Client: The site I want to bind poses a mixed chemical problem. Greasy residues sit beside lysines, histidines and asparagines, and stretches of exposed backbone want hydrogen-bonding partners. A binder has to cover the grease without stranding the polar groups. The target is an archaeal PRC-barrel domain-containing protein, and the binder is a 93-residue miniprotein.
Target sequence: MLNTKNLNSVQGLSVYTDAGEFFGIIEEAILHTNKVDSWKVKATTRSYLSRAMPGAKGVILPHHHIKAIGDVVIISRAAAPIMTEE
Starting binder sequence: GFEVDEDKGGYSLDENGNPILLIRSKKYVKKARKILKKAKKKISKEVYEDFEDALDEVEEEIKKTGDLNMIINADKNPEYKKDAKKVFKLFYQ

Consultant: One caution first: a structure prediction model supplies the interface score behind every effect I report, so structures and outcomes alike are computed, not measured. Whether any of these designs really binds is unknown.

Client: My supervisor asked me to check the first mutant, which carries L to R at position 22, in strand 1, and N to P at position 73, in strand 2. Is it predicted to be a better binder than the starting design?

Consultant: No, it is predicted to be a much poorer binder, so the starting design remains the running best. There, L22 packs against the target's L31, N34, K35 and V36, while N73 only grazes the target's L2. The mutant's complex is not placed reliably, so its new contacts can't be read. A likely factor is that R22 puts a positive charge among greasy residues and next to K35, though P73 could share the blame.

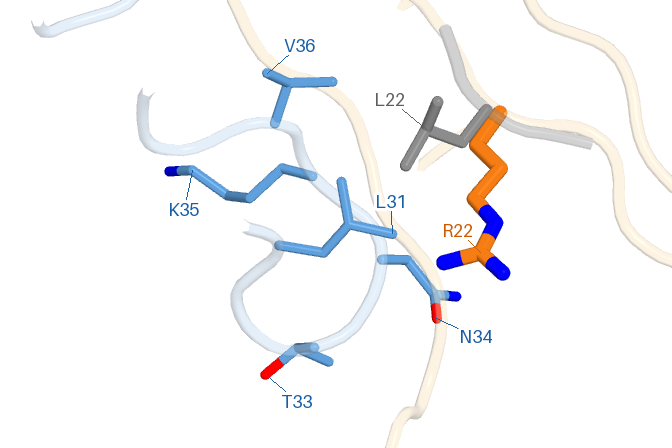
L to R at position 22, with old L22 in gray and new R22 in orange, laid onto the earlier design's pose beside the target's L31, T33, N34, K35 and V36 in blue. The close-ups each come from a single predicted structure, whose polar contacts are dashed; the text follows the consensus of the predictions, so the two can differ.

Client: Consider D to E at position 5, in helix 1, together with L to Q at position 22. Does the pair raise, lower or preserve predicted binding to the target?

Consultant: It lowers predicted binding, again by a large margin, and is not carried forward. In the running best, the backbone of D5 hydrogen-bonds to the target's N34, and L22 makes the packing contacts already described. Once more the model can't settle the complex. Q22 has no charge but is still polar, which probably suits L31 and V36 poorly. The contribution of E5 can't be separated.

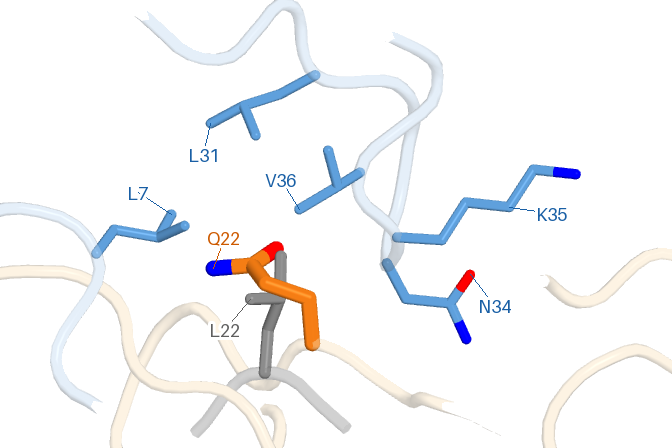
L to Q at position 22, shown near the target's L7, L31, N34, K35 and V36.

Client: Is the mutant with E to K at position 15, in a loop, and E to R at position 61, in helix 3, predicted to bind the target less well than the running best?

Consultant: Yes, much weaker binding is predicted, and the starting design stays in place. E15 pairs backbone to backbone with the target's H64 and I66, packs on K67 and hydrogen-bonds to S76. E61 comes only marginally near N6. No dependable pose exists for the mutant, but K15 would probably face K67 with a like charge where an opposite one had been. R61 also reverses a charge, so the two effects remain tangled.

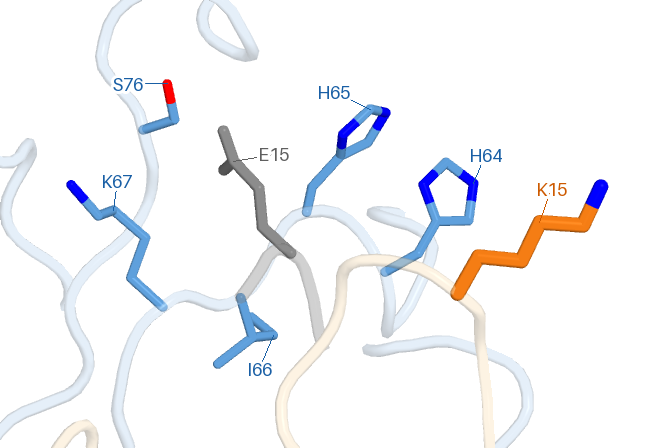
E to K at position 15, laid onto the earlier design's pose beside the target's H64, H65, I66, K67 and S76.

Client: True or false: the mutant with F to I at position 2, in a loop near the start of the chain, and A to N at position 74, in the loop after strand 2, is predicted to bind the target less tightly than the running best does.

Consultant: False; it is predicted to bind more tightly, and it becomes the running best. Position 2 has no steady contact before or after. A74 packs on the target's M1, whereas N74 packs on A68 and its side chain hydrogen-bonds to the backbone of I69. Elsewhere, E15 gives up its contacts with H64, I66 and K67, while the backbone of N18 gains a bond to H63. The amide of N74 probably helps by meeting exposed backbone, something alanine's side chain cannot do.

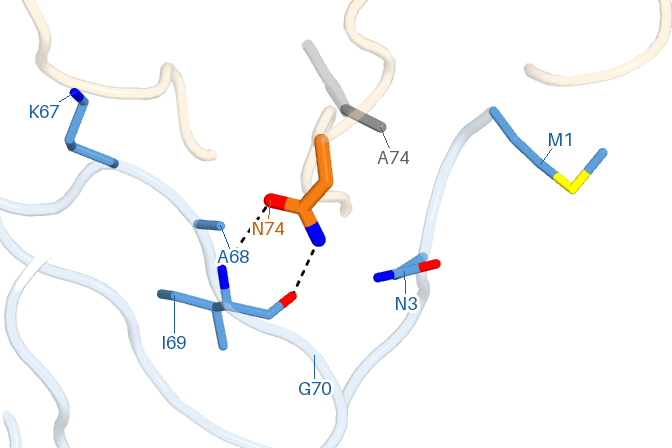
A to N at position 74, near the target's M1, N3, K67, A68, I69 and G70.

Client: Is the combination of I to D at position 20, in strand 1, and N to Q at position 69, in strand 2, predicted to be deleterious to binding of the target?

Consultant: Yes, it is predicted to be deleterious, and the running best is unchanged. I20 packs on the target's V36 and H63. D20 keeps hold of H63 through a hydrogen bond but loses V36, a plausible cost of swapping a greasy side chain for a charged one. Q69 packs on N6, which N69 hardly reached, so that local gain does not rescue the pair.

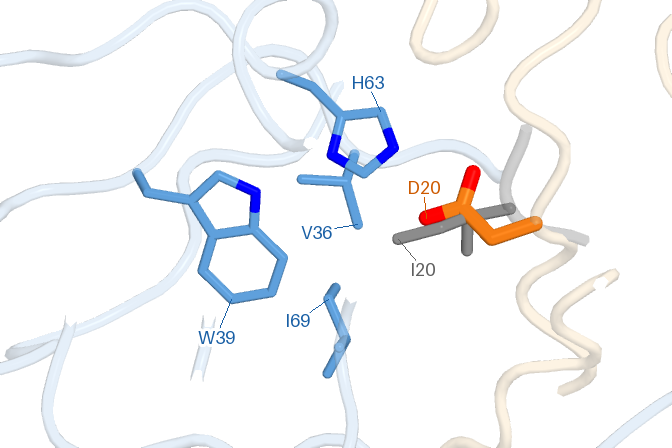
I to D at position 20, near the target's V36, W39, H63 and I69.

Client: Where does the mutant with V to I at position 4, in helix 1, and I to D at position 20 land relative to the running best?

Consultant: Below it, by prediction, so it is set aside. D20 both hydrogen-bonds to and packs on H63, yet V36 is lost again. I4 comes just within reach of L31 and N34, where V4 had no steady contact. With a different partner edit, D20 still accompanies a poorer result, which strengthens the inference that this spot prefers a greasy side chain.

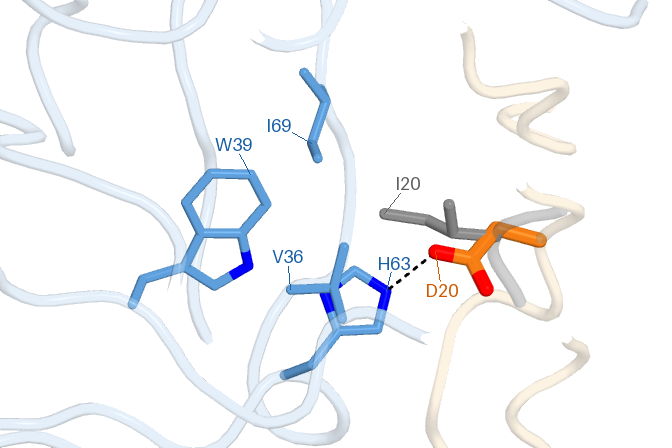
I to D at position 20, in the mutant that also has I4, near the target's V36, W39, H63 and I69.

Client: My supervisor would like this one checked too: L to P at position 68, in the loop leading into strand 2, with N to Q at position 69. Is it predicted to be a better binder than the running best?

Consultant: No, it is predicted to be a poorer binder, and the running best holds. P68 preserves both the backbone pairing with the target's L7 and the packing on it. Q69 packs on N6 and its side chain hydrogen-bonds to that residue's backbone. D75 loses its packing on M1 and F88 its packing on L2, but N74 and Y80 make new contacts. On balance, the contacts don't explain the decline.

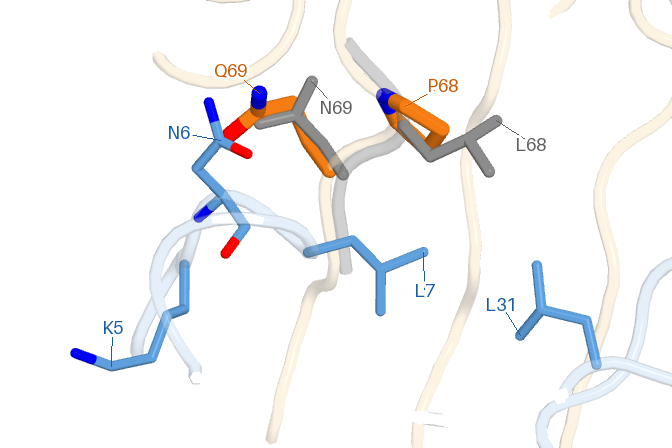
L to P at position 68 and N to Q at position 69, near the target's K5, N6, L7 and L31.

Client: Consider S to G at position 12, in a loop, with L to P at position 68. Does this mutant raise, lower or preserve predicted binding?

Consultant: It lowers predicted binding and is not kept. Position 12 has no steady contact either way. This time P68 loses its hold on L7, and nearby M70 loses its backbone pairing with K5 and its packing on L7. Proline's backbone is restricted, which may disturb this edge, but the previous mutant kept the L7 contacts with the same proline, so the effect depends on context.

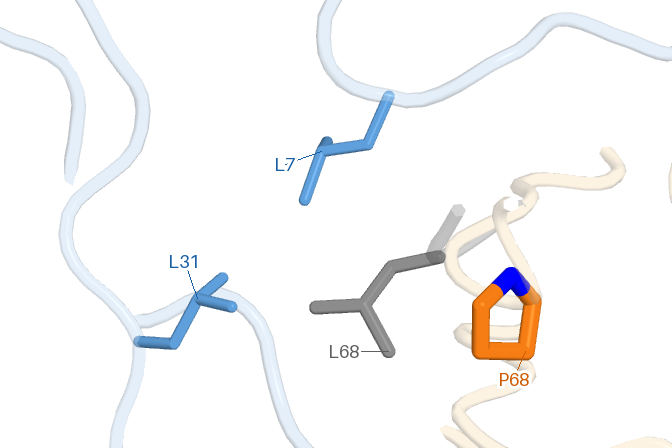
L to P at position 68, in the mutant that also has G12, near the target's L7 and L31.

Client: Is the mutant with E to Y at position 3, in helix 1, and R to K at position 24, in the loop after strand 1, predicted to bind less well than the running best?

Consultant: Yes, weaker binding is predicted, and the running best stands. Position 3 touches nothing steadily in either version. R24 lies at the fringe of T33 and N34, and K24 loses even that. D14 also stops packing on H64. These are small changes, and they don't clearly account for the result.

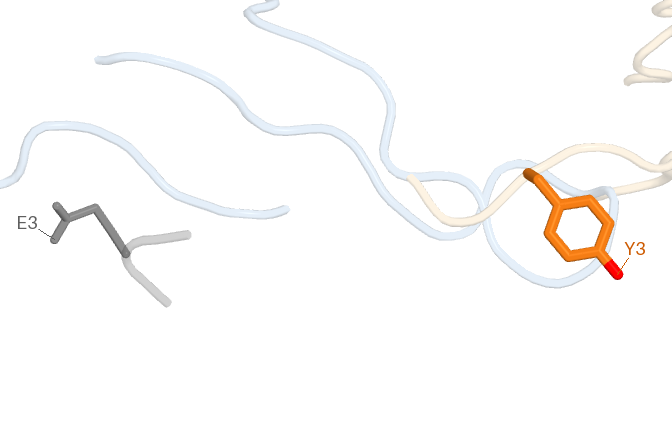
E to Y at position 3, with the old binder laid onto the new pose and no target residue close enough to be drawn.

Client: True or false: the mutant with G to L at position 9 and N to G at position 16, both in loops, is predicted to bind the target less tightly than the running best does.

Consultant: True, it is predicted to bind less tightly, and it goes no further. Position 9 has no steady contact before or after. N16 sits at the margin of H64, I66 and K67, and G16, without a side chain, has no steady contact. E15 recovers its backbone pairing with H64 and I66, but N18 loses its bond to H63 and D75 its packing on M1. This looks like a trade of contacts, not a clear cause.

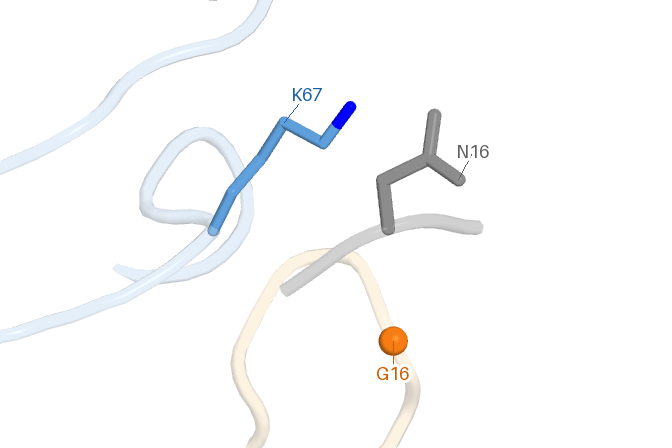
N to G at position 16, near the target's K67.

Client: Is G to L at position 9 with N to D at position 16 predicted to be deleterious to binding of the target?

Consultant: Yes, predicted to be deleterious, leaving the running best as it was. D16 stays only loosely near K67, and L9 skims N34. The same exchange appears: E15 pairs with H64 and I66 again, while the N18 bond to H63 disappears. D16 could in principle attract K67, but no firm contact forms. Since L9 is common to both mutants, position 16 can't be blamed alone.

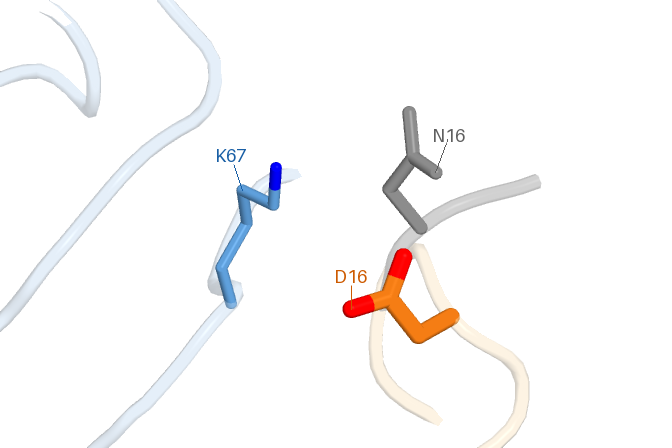
N to D at position 16, near the target's K67.

Client: Where does the mutant with E to L at position 57, in helix 3, and I to H at position 72, in strand 2, land relative to the running best?

Consultant: Far below it, by prediction, so it is dropped. E57 hydrogen-bonds to the target's T4, while L57 can only pack there. I72 pairs with N3 through its backbone and packs on K5 and I69. H72 keeps the pairing but loses the packing, probably because its ring is more polar than isoleucine's side chain. Both positions lose something, so the damage can't be divided between them.

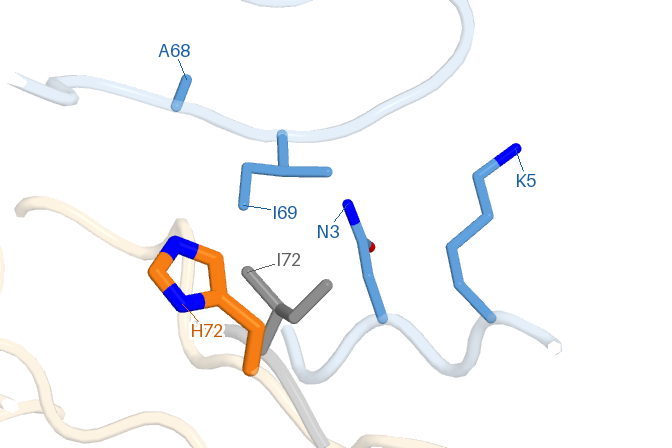
I to H at position 72, near the target's N3, K5, A68 and I69.

Client: Another for my supervisor: K to L at position 8, in helix 1, with L to D at position 68. Is this predicted to be a better binder than the running best?

Consultant: No, it is predicted to be a much poorer one, and the running best remains. K8 has no steady contact there, whereas L68 pairs with and packs on L7. The mutant's complex has no trustworthy placement. A charged D68 is probably a bad neighbour for greasy L7, though the part played by L8 is unresolved.

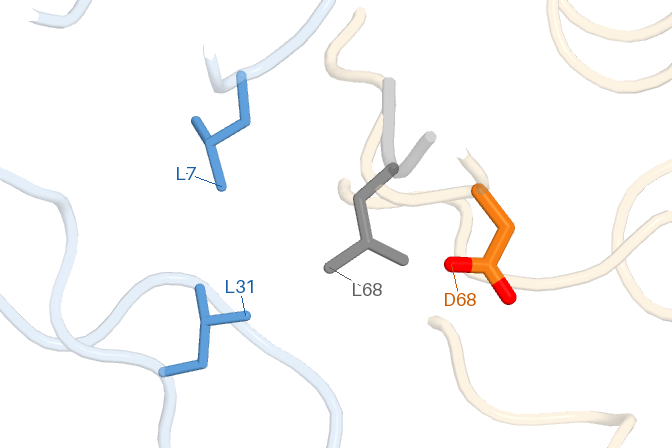
L to D at position 68, near the target's L7 and L31.

Client: Consider N to V at position 18, in the loop before strand 1, with N to Q at position 69. Does it raise, lower or preserve predicted binding?

Consultant: It raises predicted binding, and this mutant becomes the running best. V18 keeps the backbone bonds that N18 made to H63 and I66, and adds packing on I66, K67, A68 and I69. A greasy side chain probably suits that surface better than an amide. Q69 also packs on N6, so some credit may belong there, although Q69 appeared earlier in mutants that fared worse.

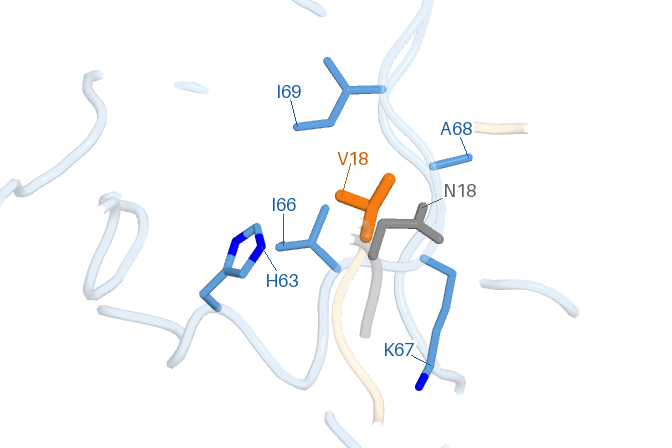
N to V at position 18, near the target's H63, I66, K67, A68 and I69.

Client: Is the mutant with L to M at position 21, in strand 1, and L to P at position 68 predicted to bind less well than the running best?

Consultant: No; better binding is predicted, and it takes over as the running best. Position 21 has no steady contact in either version, and P68 keeps its pairing with and packing on L7. The visible gains lie elsewhere: Y28 packs on N34, and Y92 packs on K35 and hydrogen-bonds to the backbone of N34. L22 loses V36. Nothing shows how the edits bring this about, so neither earns the credit alone.

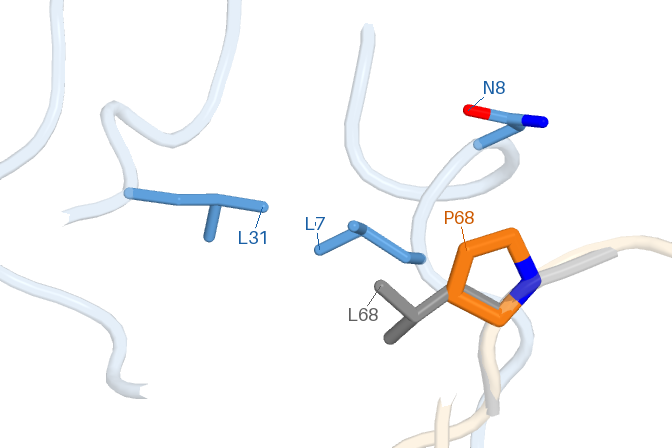
L to P at position 68, in the mutant that also has M21, near the target's L7, N8 and L31.

Client: True or false: the mutant with V to M at position 18 and L to F at position 22 is predicted to bind the target less tightly than the running best does.

Consultant: True, it is predicted to bind far less tightly, and the running best is kept. F22 holds L31, N34 and K35 and regains V36. M18, however, has no steady contact, losing both V18's packing and its backbone bonds. N74 also drops A68 and I69. Methionine is greasy too, but longer and more flexible, which may fit this spot poorly. F22 can't be cleared, since the two edits came together.

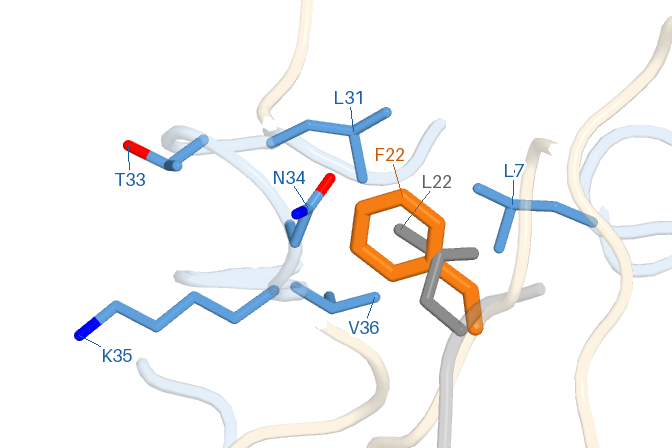
L to F at position 22, near the target's L7, L31, T33, N34, K35 and V36.

Client: So which design finishes on top?

Consultant: The one with M21 and P68, which also carries I2, V18, Q69 and N74. It is predicted to be far better than the starting design.
Final binder sequence: GIEVDEDKGGYSLDENGVPIMLIRSKKYVKKARKILKKAKKKISKEVYEDFEDALDEVEEEIKKTGDPQMIINNDKNPEYKKDAKKVFKLFYQ

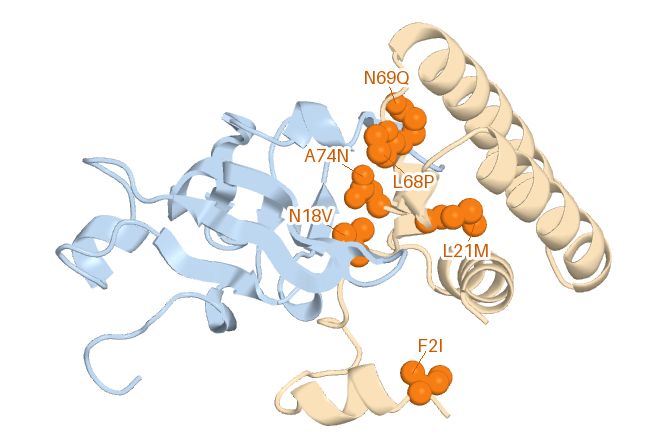
The whole final complex, with the target in pale blue, the binder in pale orange and the side chains that differ from the start as orange spheres.

Client: What does this target want from a binder?

Consultant: The predictions favor greasy side chains at 18, 20 and 22 in the binder. V18 covers I66 to I69, I20 covers V36 and H63, and L22 covers L31, N34 and K35. Aspartate at 20 fares worse with either partner, and arginine or glutamine at 22 comes with a large predicted loss. Phenylalanine at 22 and methionine at 18 were tried only together, so that warning is shared.

Along the target's N3 to L7, binder positions 68 to 72 should keep their backbone pairing. I72 adds greasy packing, and aspartate at 68 looks risky. Proline at 68 depends on its surroundings. At 74, asparagine reaches N3, A68 and the backbone of I69. In helix 3, F51 and A54 cover L2 while E57 hydrogen-bonds to T4; in helix 4, Y80 and Y92 combine packing with hydrogen bonds. Near K67, a positive charge at 15 is best avoided, though that evidence comes from a paired edit.